Variants of a minibinder against a Ni/Fe hydrogenase expression/formation protein

The target is a Ni/Fe hydrogenase expression/formation protein from Campylobacterota, or possibly one domain of it.

Target sequence: MKKNIIVGVGNMLFKDEGIGIYASEYIRQNYEFDDENLEIIDGGTLGFKLMAYFQEYDNVIILDTVSIEDTAGSIYRLPSEVLLGLGNYRKTAHEVEIVEMLEIVSVLDSHANVTIMGIIPEDIISVEIGLTKKMEEKFEEYILNIIKEIESLGIKSKKINNIAIKDIVKNIIGSYNGEHLNRIPNEEDFTHAINI

Starting binder sequence: GIDAQIRYIDENIAELEAETEALENSEENGAEDLQERVNQLLFMIPMLIPHADPEQKAILKELEARLAVVHKRVRDLKIAEIRRFKRRLQ

The two are predicted to dock like this:
Amino acid sequence: MKKNIIVGVGNMLFKDEGIGIYASEYIRQNYEFDDENLEIIDGGTLGFKLMAYFQEYDNVIILDTVSIEDTAGSIYRLPSEVLLGLGNYRKTAHEVEIVEMLEIVSVLDSHANVTIMGIIPEDIISVEIGLTKKMEEKFEEYILNIIKEIESLGIKSKKINNIAIKDIVKNIIGSYNGEHLNRIPNEEDFTHAINI
Amino acid sequence: GIDAQIRYIDENIAELEAETEALENSEENGAEDLQERVNQLLFMIPMLIPHADPEQKAILKELEARLAVVHKRVRDLKIAEIRRFKRRLQ
């Protein structure tokens, strides 16, 4: 029985770096799948914790920005063999982490098939929640490529809702605010929740 | 008010800077906990900006920039932790 996981990766506080997080949540809210063993998670900036997924799952699909030299918005399917063979091109921190972990697991007896469904960002430096206009325009195409990758595993998909990306962003922010309300101090100690 | 929250963020950035430096000078792990704290502080800033006056906004932007520097350092520590583990396997 195959175990499959889709991991959105990135930091939504840095503009386009959030696109993998938005994509994972968009798919979770708008699609159903006929595989009970398929998991879709917000991986945040998990780093080394991704090793557990590489060891426990049969297929890992990572949703993230990539730094291949091409036009912003270009979409790539990067299986682990390609990632390991790309040599000395400049990589994002996430790409470096993933490659290092793939090298570690390659000496172990058992590991997942890992694929990055990547997109080239326009801005991952600005501290701002939300996507650039170019990433917003490419978002639907990015989703369709991810769905195609999931279906390549023999999984049937069905679109059940049509929640727009702008509402996905608001939902993630709303969930994050709710999760932190009890941990953030009050006004002297940060009690104000801001509705964005 | 907002001045109290700015002071809270400023003090926590100073703590993070010191903890980051300590971790950079060791072979210990811990970068993920620092990353979570950096993200929590960075998330607070857009919550405050709509309610801030121009002087407070300028201070929040400086704190944001300072946190972005810490974020980069913590990111490098995460990579260093993975590389250290890889070296121990070789």

Nothing here comes from a binding experiment: every structure and every outcome is a prediction.

The first mutant changes G to K at binder position 1, a loop residue with no steady contact, and Q to L at position 5, where helix 1 rests on target F190. The pair is predicted to diminish binding greatly. No reliable pose emerges, so contacts cannot explain the loss, and the start remains the working design.

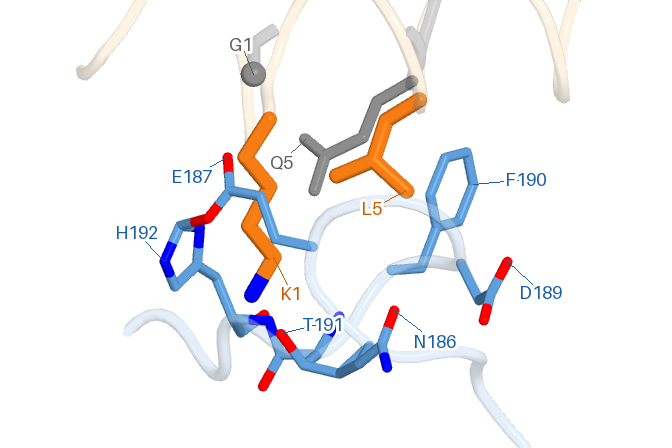
The edits Q to L at position 5 and G to K at position 1, overlaid on the earlier pose near target D189 and F190, with old side chains gray, new ones orange and target residues blue. Dashes in these pictures mark polar contacts in a single prediction; some don't hold up in repeat predictions, and the text doesn't count them.

The next mutant has L to Y at position 48 in helix 2 and A to D at position 68 in helix 3. Neither old residue touches the target steadily. Predicted binding diminishes sharply, and the binder's placement becomes uncertain. Aspartate favors helices much less than alanine, which may contribute.

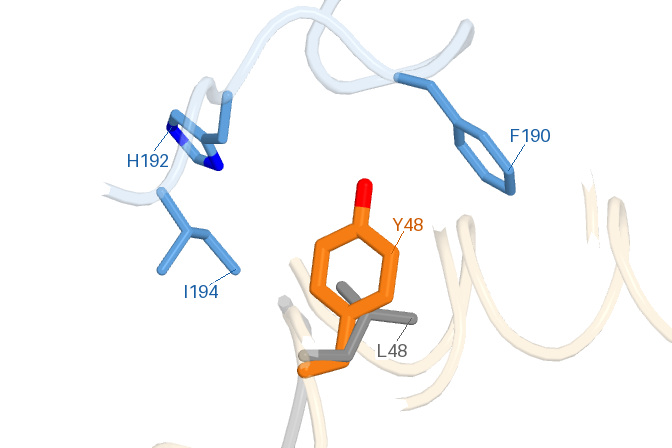
L to Y at position 48, overlaid on the earlier pose with target F190, H192 and I194.

Q to M at position 5 comes with H to N at position 71, replacing side chains that lie against target F190 and F14, respectively. This is predicted to diminish binding severely and yields no dependable complex. The smaller asparagine might cover target F14 poorly, but the edits cannot be separated.

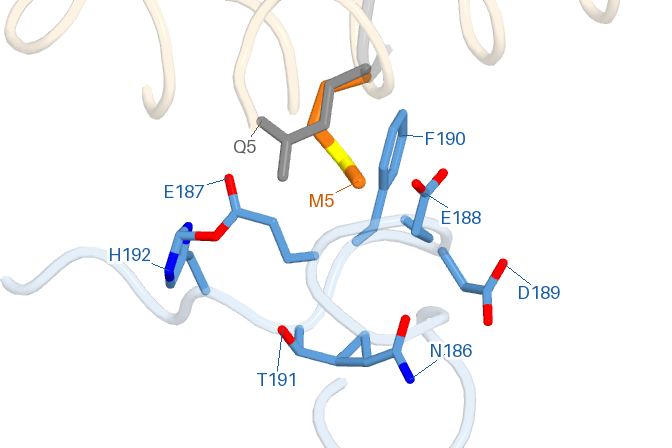
Q to M at position 5, set on the earlier pose beside target D189, F190 and T191.

Another mutant makes Q to K at position 35, which grazes target N11 and T45, and I to L at position 82, which sits among target F48, E97, E100 and M101. Modelled binding diminishes greatly. There is no trustworthy pose to inspect, though either the added charge or leucine's different branching could spoil the fit.

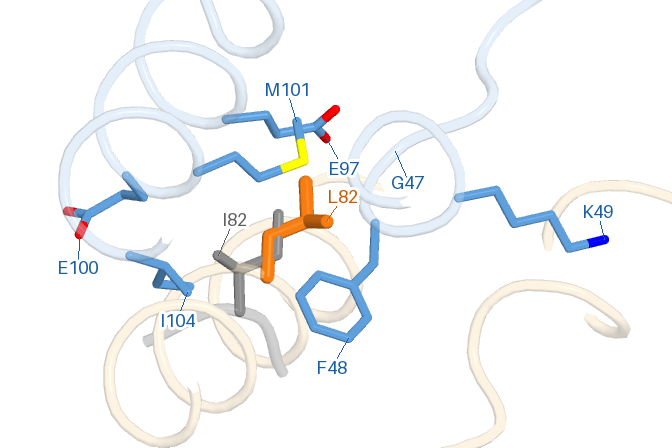
I to L at position 82, set on the earlier pose among target F48, E97, E100 and M101.

I to K at position 9 alters a helix 1 residue with no steady target contact, while R to F at position 75 alters one that leans on target A93. Together they are predicted to diminish binding by a wide margin, leaving the pose unresolved. If the isoleucine helps hold the binder's helices together, a charge there could disturb the fold.

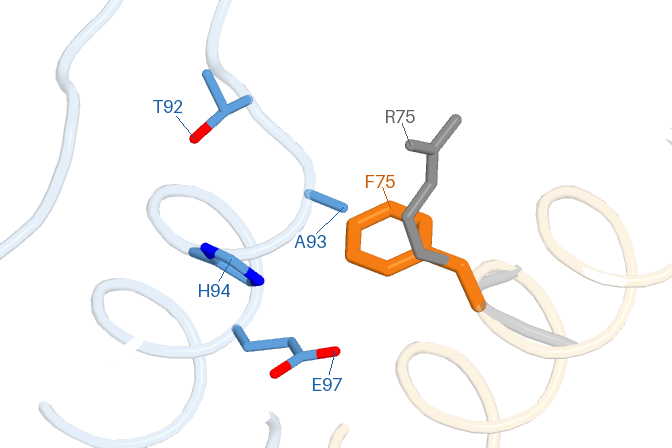
R to F at position 75, overlaid on the earlier pose near target A93, H94 and E97.

E to W at position 32 replaces a helix 2 glutamate that only brushes target T45, L46, G47 and F48. The edit is predicted to diminish binding. Tryptophan hydrogen bonds to the backbone of target T45 and L46, but the binder shifts, suggesting that accommodating the ring costs more than the new bonds return.

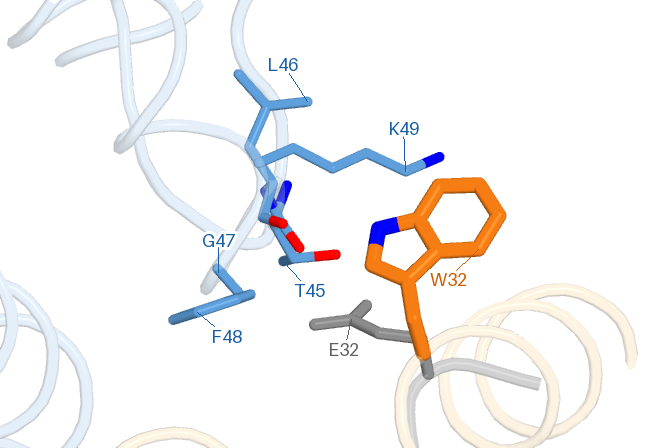
E to W at position 32, beside target T45, L46, G47 and F48.

Next come M to L at position 44, which touches target F190, and K to V at position 86, which forms salt bridges with target E100 and E103 and lies against I104. Computed binding diminishes steeply, with no credible pose. Valine cannot keep those salt bridges, a plausible cause, although the methionine edit may share the blame.

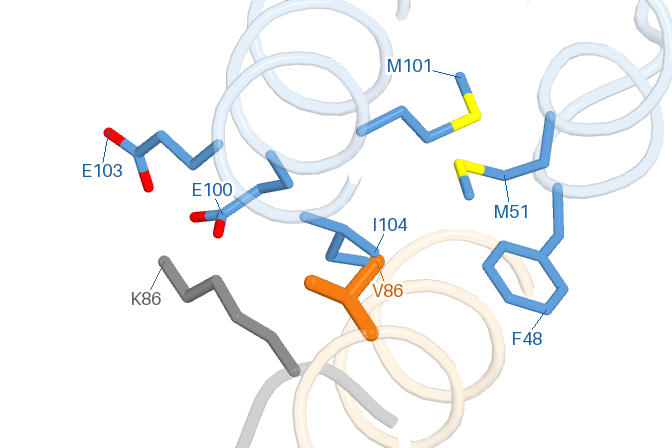
K to V at position 86, placed on the earlier pose by target E100, E103 and I104.

The following mutant combines I to R at position 49, a helix 2 site without steady contact, and R to Q at position 75, next to target A93. It is predicted to boost binding greatly and becomes the working design. Binder R49 only skims target V127 and binder Q75 still meets A93, so the contacts explain little. Replacing an exposed hydrophobic residue may help, as may a shorter side chain by target A93, but neither edit is tested alone.

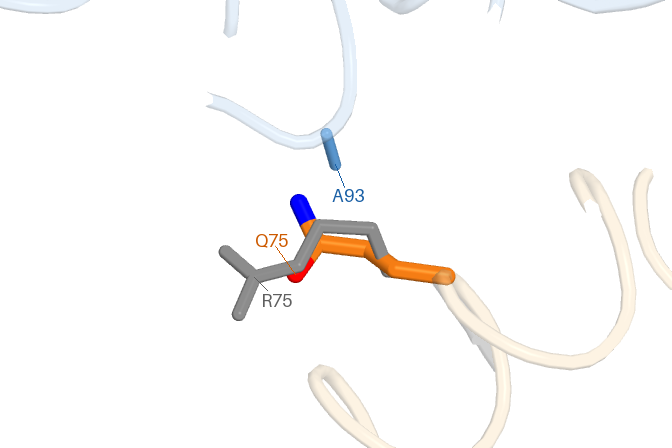
R to Q at position 75, next to target A93.

On this background, E to Y at position 32 replaces a glutamate now resting on target K49, and L to Y at position 48 replaces a leucine with no stable partner. The mutant is predicted to diminish binding. Binder Y32 lies on target L46 and G47 and hydrogen bonds to the F48 backbone, while binder Y48 finds no steady contact. As with tryptophan, an aromatic at 32 adds contacts in a poorer design, perhaps because an acid better suits the neighborhood of target K49.

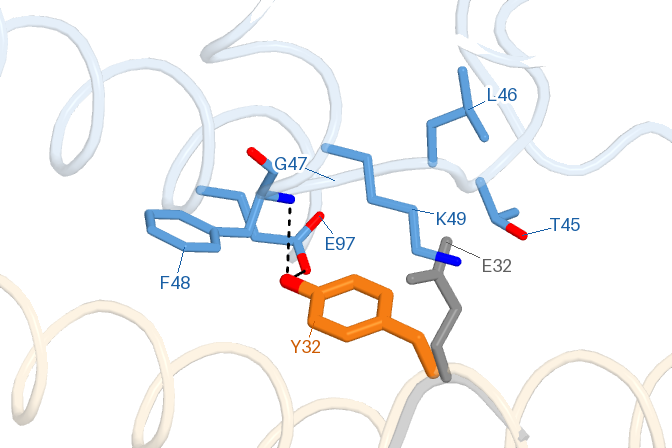
E to Y at position 32, with target L46, G47, F48 and K49.

F to M at position 43, whose ring contacts target L13, I129 and Y176, is paired with K to E at position 86, the partner of target E100 and E103. Predicted binding diminishes heavily. Binder M43 keeps the same neighbors, and binder E86 still touches target I104 but puts negative charge beside both glutamates. Repulsion in place of attraction is the likeliest explanation, though it is not isolated.

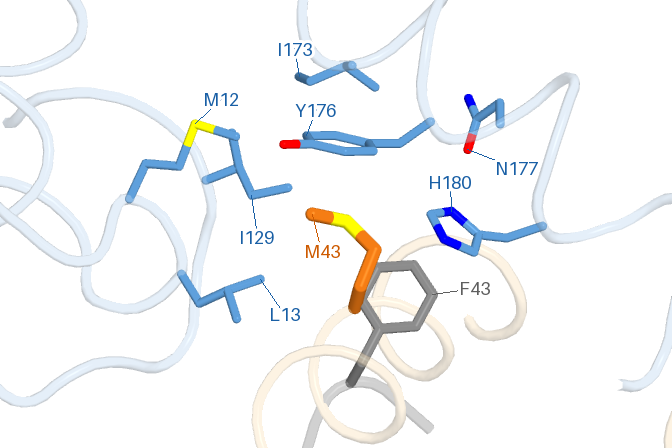
F to M at position 43, among target L13, I129 and Y176.

R to H at position 83 removes an arginine that lies along target E100 and forms a salt bridge with it. This edit alone is predicted to diminish binding greatly. Histidine touches and hydrogen bonds to E100, but the salt bridge is gone, and binder I82 loses target M101. A short, mostly neutral side chain appears to be a poor substitute for a long positive one.

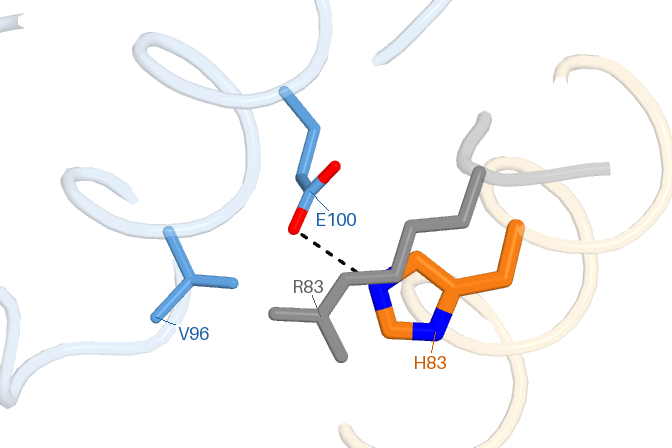
R to H at position 83, with target V96 and E100.

L to F at position 42, which sits on target F14 and V127, accompanies R to L at position 83, opposite target E100. Binding is expected to diminish sharply. Binder F42 reaches the same residues as the leucine did, and binder L83 touches E100 without pairing with its charge. The lost salt bridge again seems important, although the larger ring may also crowd its site.

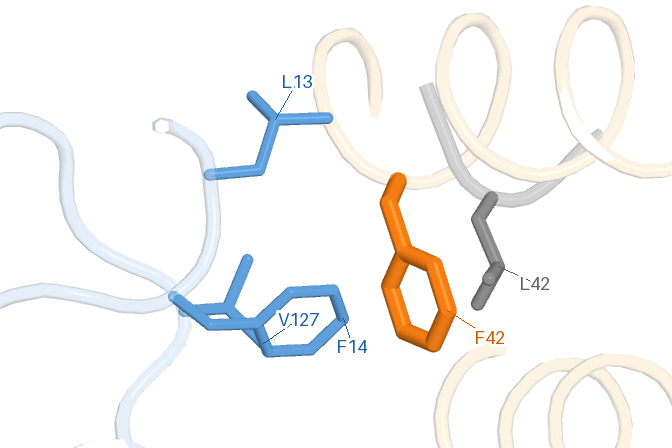
L to F at position 42, facing target L13, F14 and V127.

The next mutant carries L to S at position 41 and A to K at position 68, neither previously in steady contact with the target. It is predicted to boost binding, and both edits enter the working design. Binder S41 stays off the interface, whereas K68 lies against target F14 and V127 and hydrogen bonds to the I125 backbone. The pose shifts, and binder P46 meets target I129. Lysine's long nonpolar stem and polar tip plausibly suit this patch, but a contribution from serine cannot be excluded.

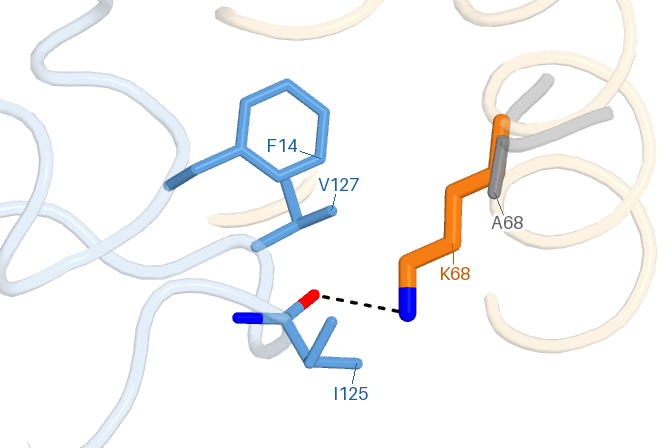
A to K at position 68, with target F14, I125 and V127.

M to V at position 47, in slight contact with target I129 and I194, is combined with E to Y at position 64, which rests on target V127. Modelled binding diminishes greatly. Binder V47 meets target L181 and binder Y64 stays on V127, but binder R49 and K68 lose their hydrogen bonds to the backbone of target V127 and I125. Binder P46 also leaves target I129, so the edits seem to unseat the binder from this loop.

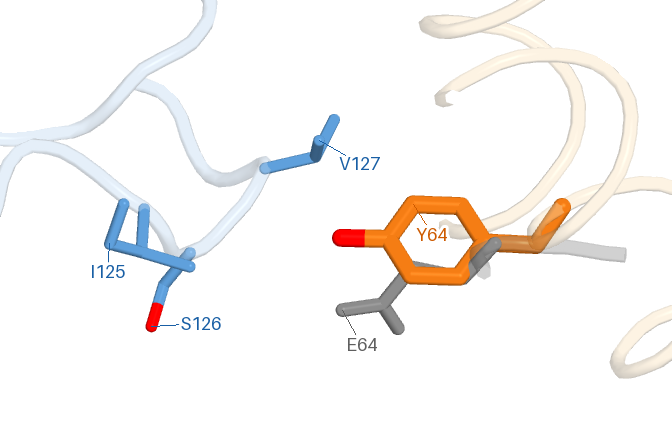
E to Y at position 64, beside target I125, S126 and V127.

L to E at position 48 changes a leucine that now touches target I194, and H to S at position 51 changes a residue with no steady contact. The combination is predicted to diminish binding. Neither new side chain engages the target, binder P46 parts from target I129, and binder R49 loses its bond to target V127. Changes at this end of helix 2 may loosen nearby contacts.

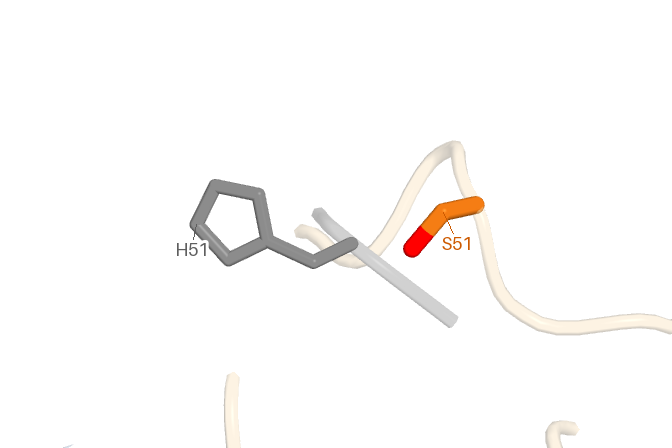
H to S at position 51, with the old binder overlaid on the new pose and no target residue near enough to draw.

Within helix 3, E to R at position 64, on target V127, joins I to F at position 79, on target A93 and V96. Computed binding diminishes severely, and no reliable arrangement results. The ring may be too bulky against the target helix, or the arginine may repel the binder's own K68.

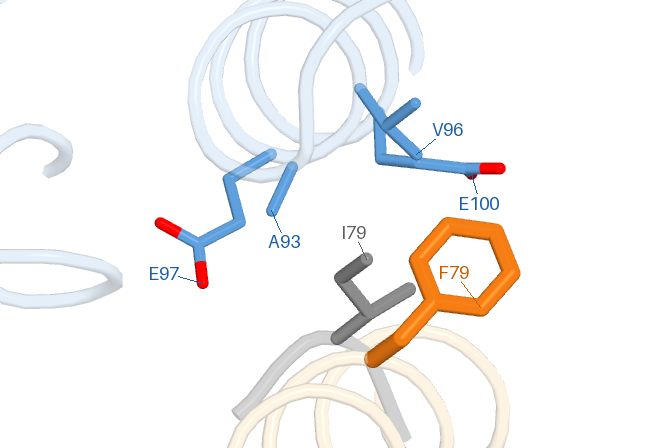
I to F at position 79, near target A93, V96, E97 and E100.

P to I at position 46 replaces a helix 2 proline that touches target I129. The edit is predicted to boost binding and is kept in the working design. Isoleucine reaches target L13, V127, E128 and I129. Nearby, binder Q40 gains a hydrogen bond to the target H180 backbone, and binder L42 and F43 gain target L13 and L181, respectively. The larger hydrophobic side chain probably fills the site better, and removing proline may steady the helix.

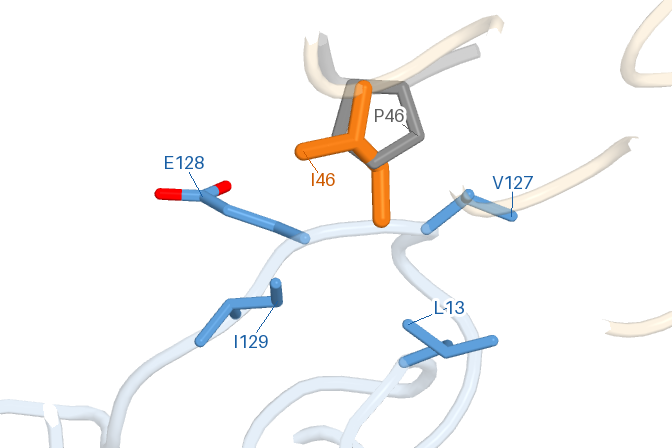
P to I at position 46, among target L13, V127, E128 and I129.

F to N at position 43 removes a ring surrounded by target L13, I129, I173, Y176, N177 and L181. Predicted binding is essentially unchanged, and the working design keeps phenylalanine. Asparagine retains only target L13 and L181, and binder Q40 loses its bond to target H180, while binder Q5 gains one to the target P185 backbone. That gain may compensate, or the ring may matter less than its contacts suggest.

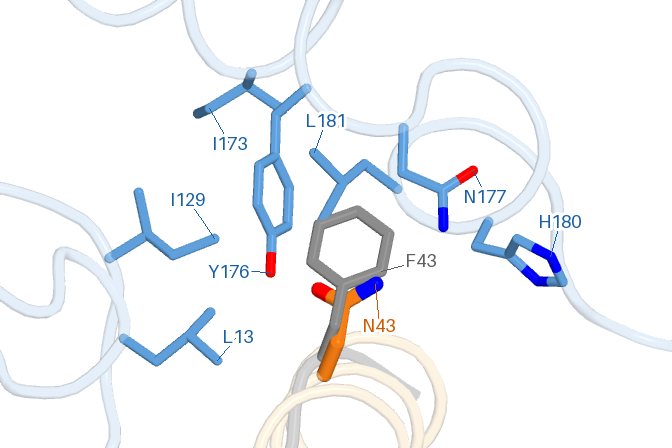
F to N at position 43, with target L13, I129, Y176 and L181.

The best design overall carries L to S at position 41, P to I at position 46, I to R at position 49, A to K at position 68 and R to Q at position 75. Together these are predicted to boost binding greatly over the start, with a confidently modelled interface.

Final binder sequence: GIDAQIRYIDENIAELEAETEALENSEENGAEDLQERVNQSLFMIIMLRPHADPEQKAILKELEARLKVVHKRVQDLKIAEIRRFKRRLQ

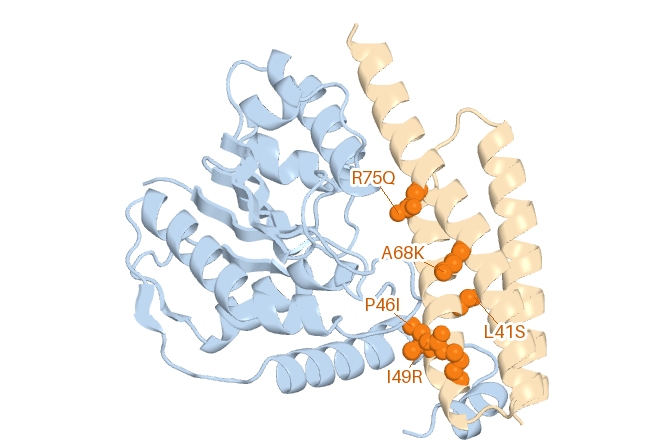
The whole final complex, with the target pale blue, the binder pale orange and side chains that differ from the start as orange spheres.

The predictions favor a binder that covers the target's hydrophobic loop residues L13, F14, V127 and I129. Nonpolar binder L42 and I46 do this, flanked by E64 and H71, while long R49 and K68 reach the target backbone. Of the retained edits, only isoleucine at 46 is shown to help on its own. Binder N39 and Q40 add hydrogen bonds to target N11 and H180, and position 43 tolerates either phenylalanine or asparagine.

Along the target's acidic helix, the predictions favor positive side chains: binder K78 against target E97, R83 against E100, and K86 against E100 and E103, with the clearest evidence for R83. Between them, hydrophobic binder I79, I82 and F85 cover target A93, V96, M101, F48 and I104. The predictions argue against removing or reversing the charges at binder 83 and 86, placing large aromatics at 32, or keeping proline at 46. Aspartate at 68, leucine at 82 and bulkier residues at 64 or 79 also look unfavorable, though each appears only alongside another edit.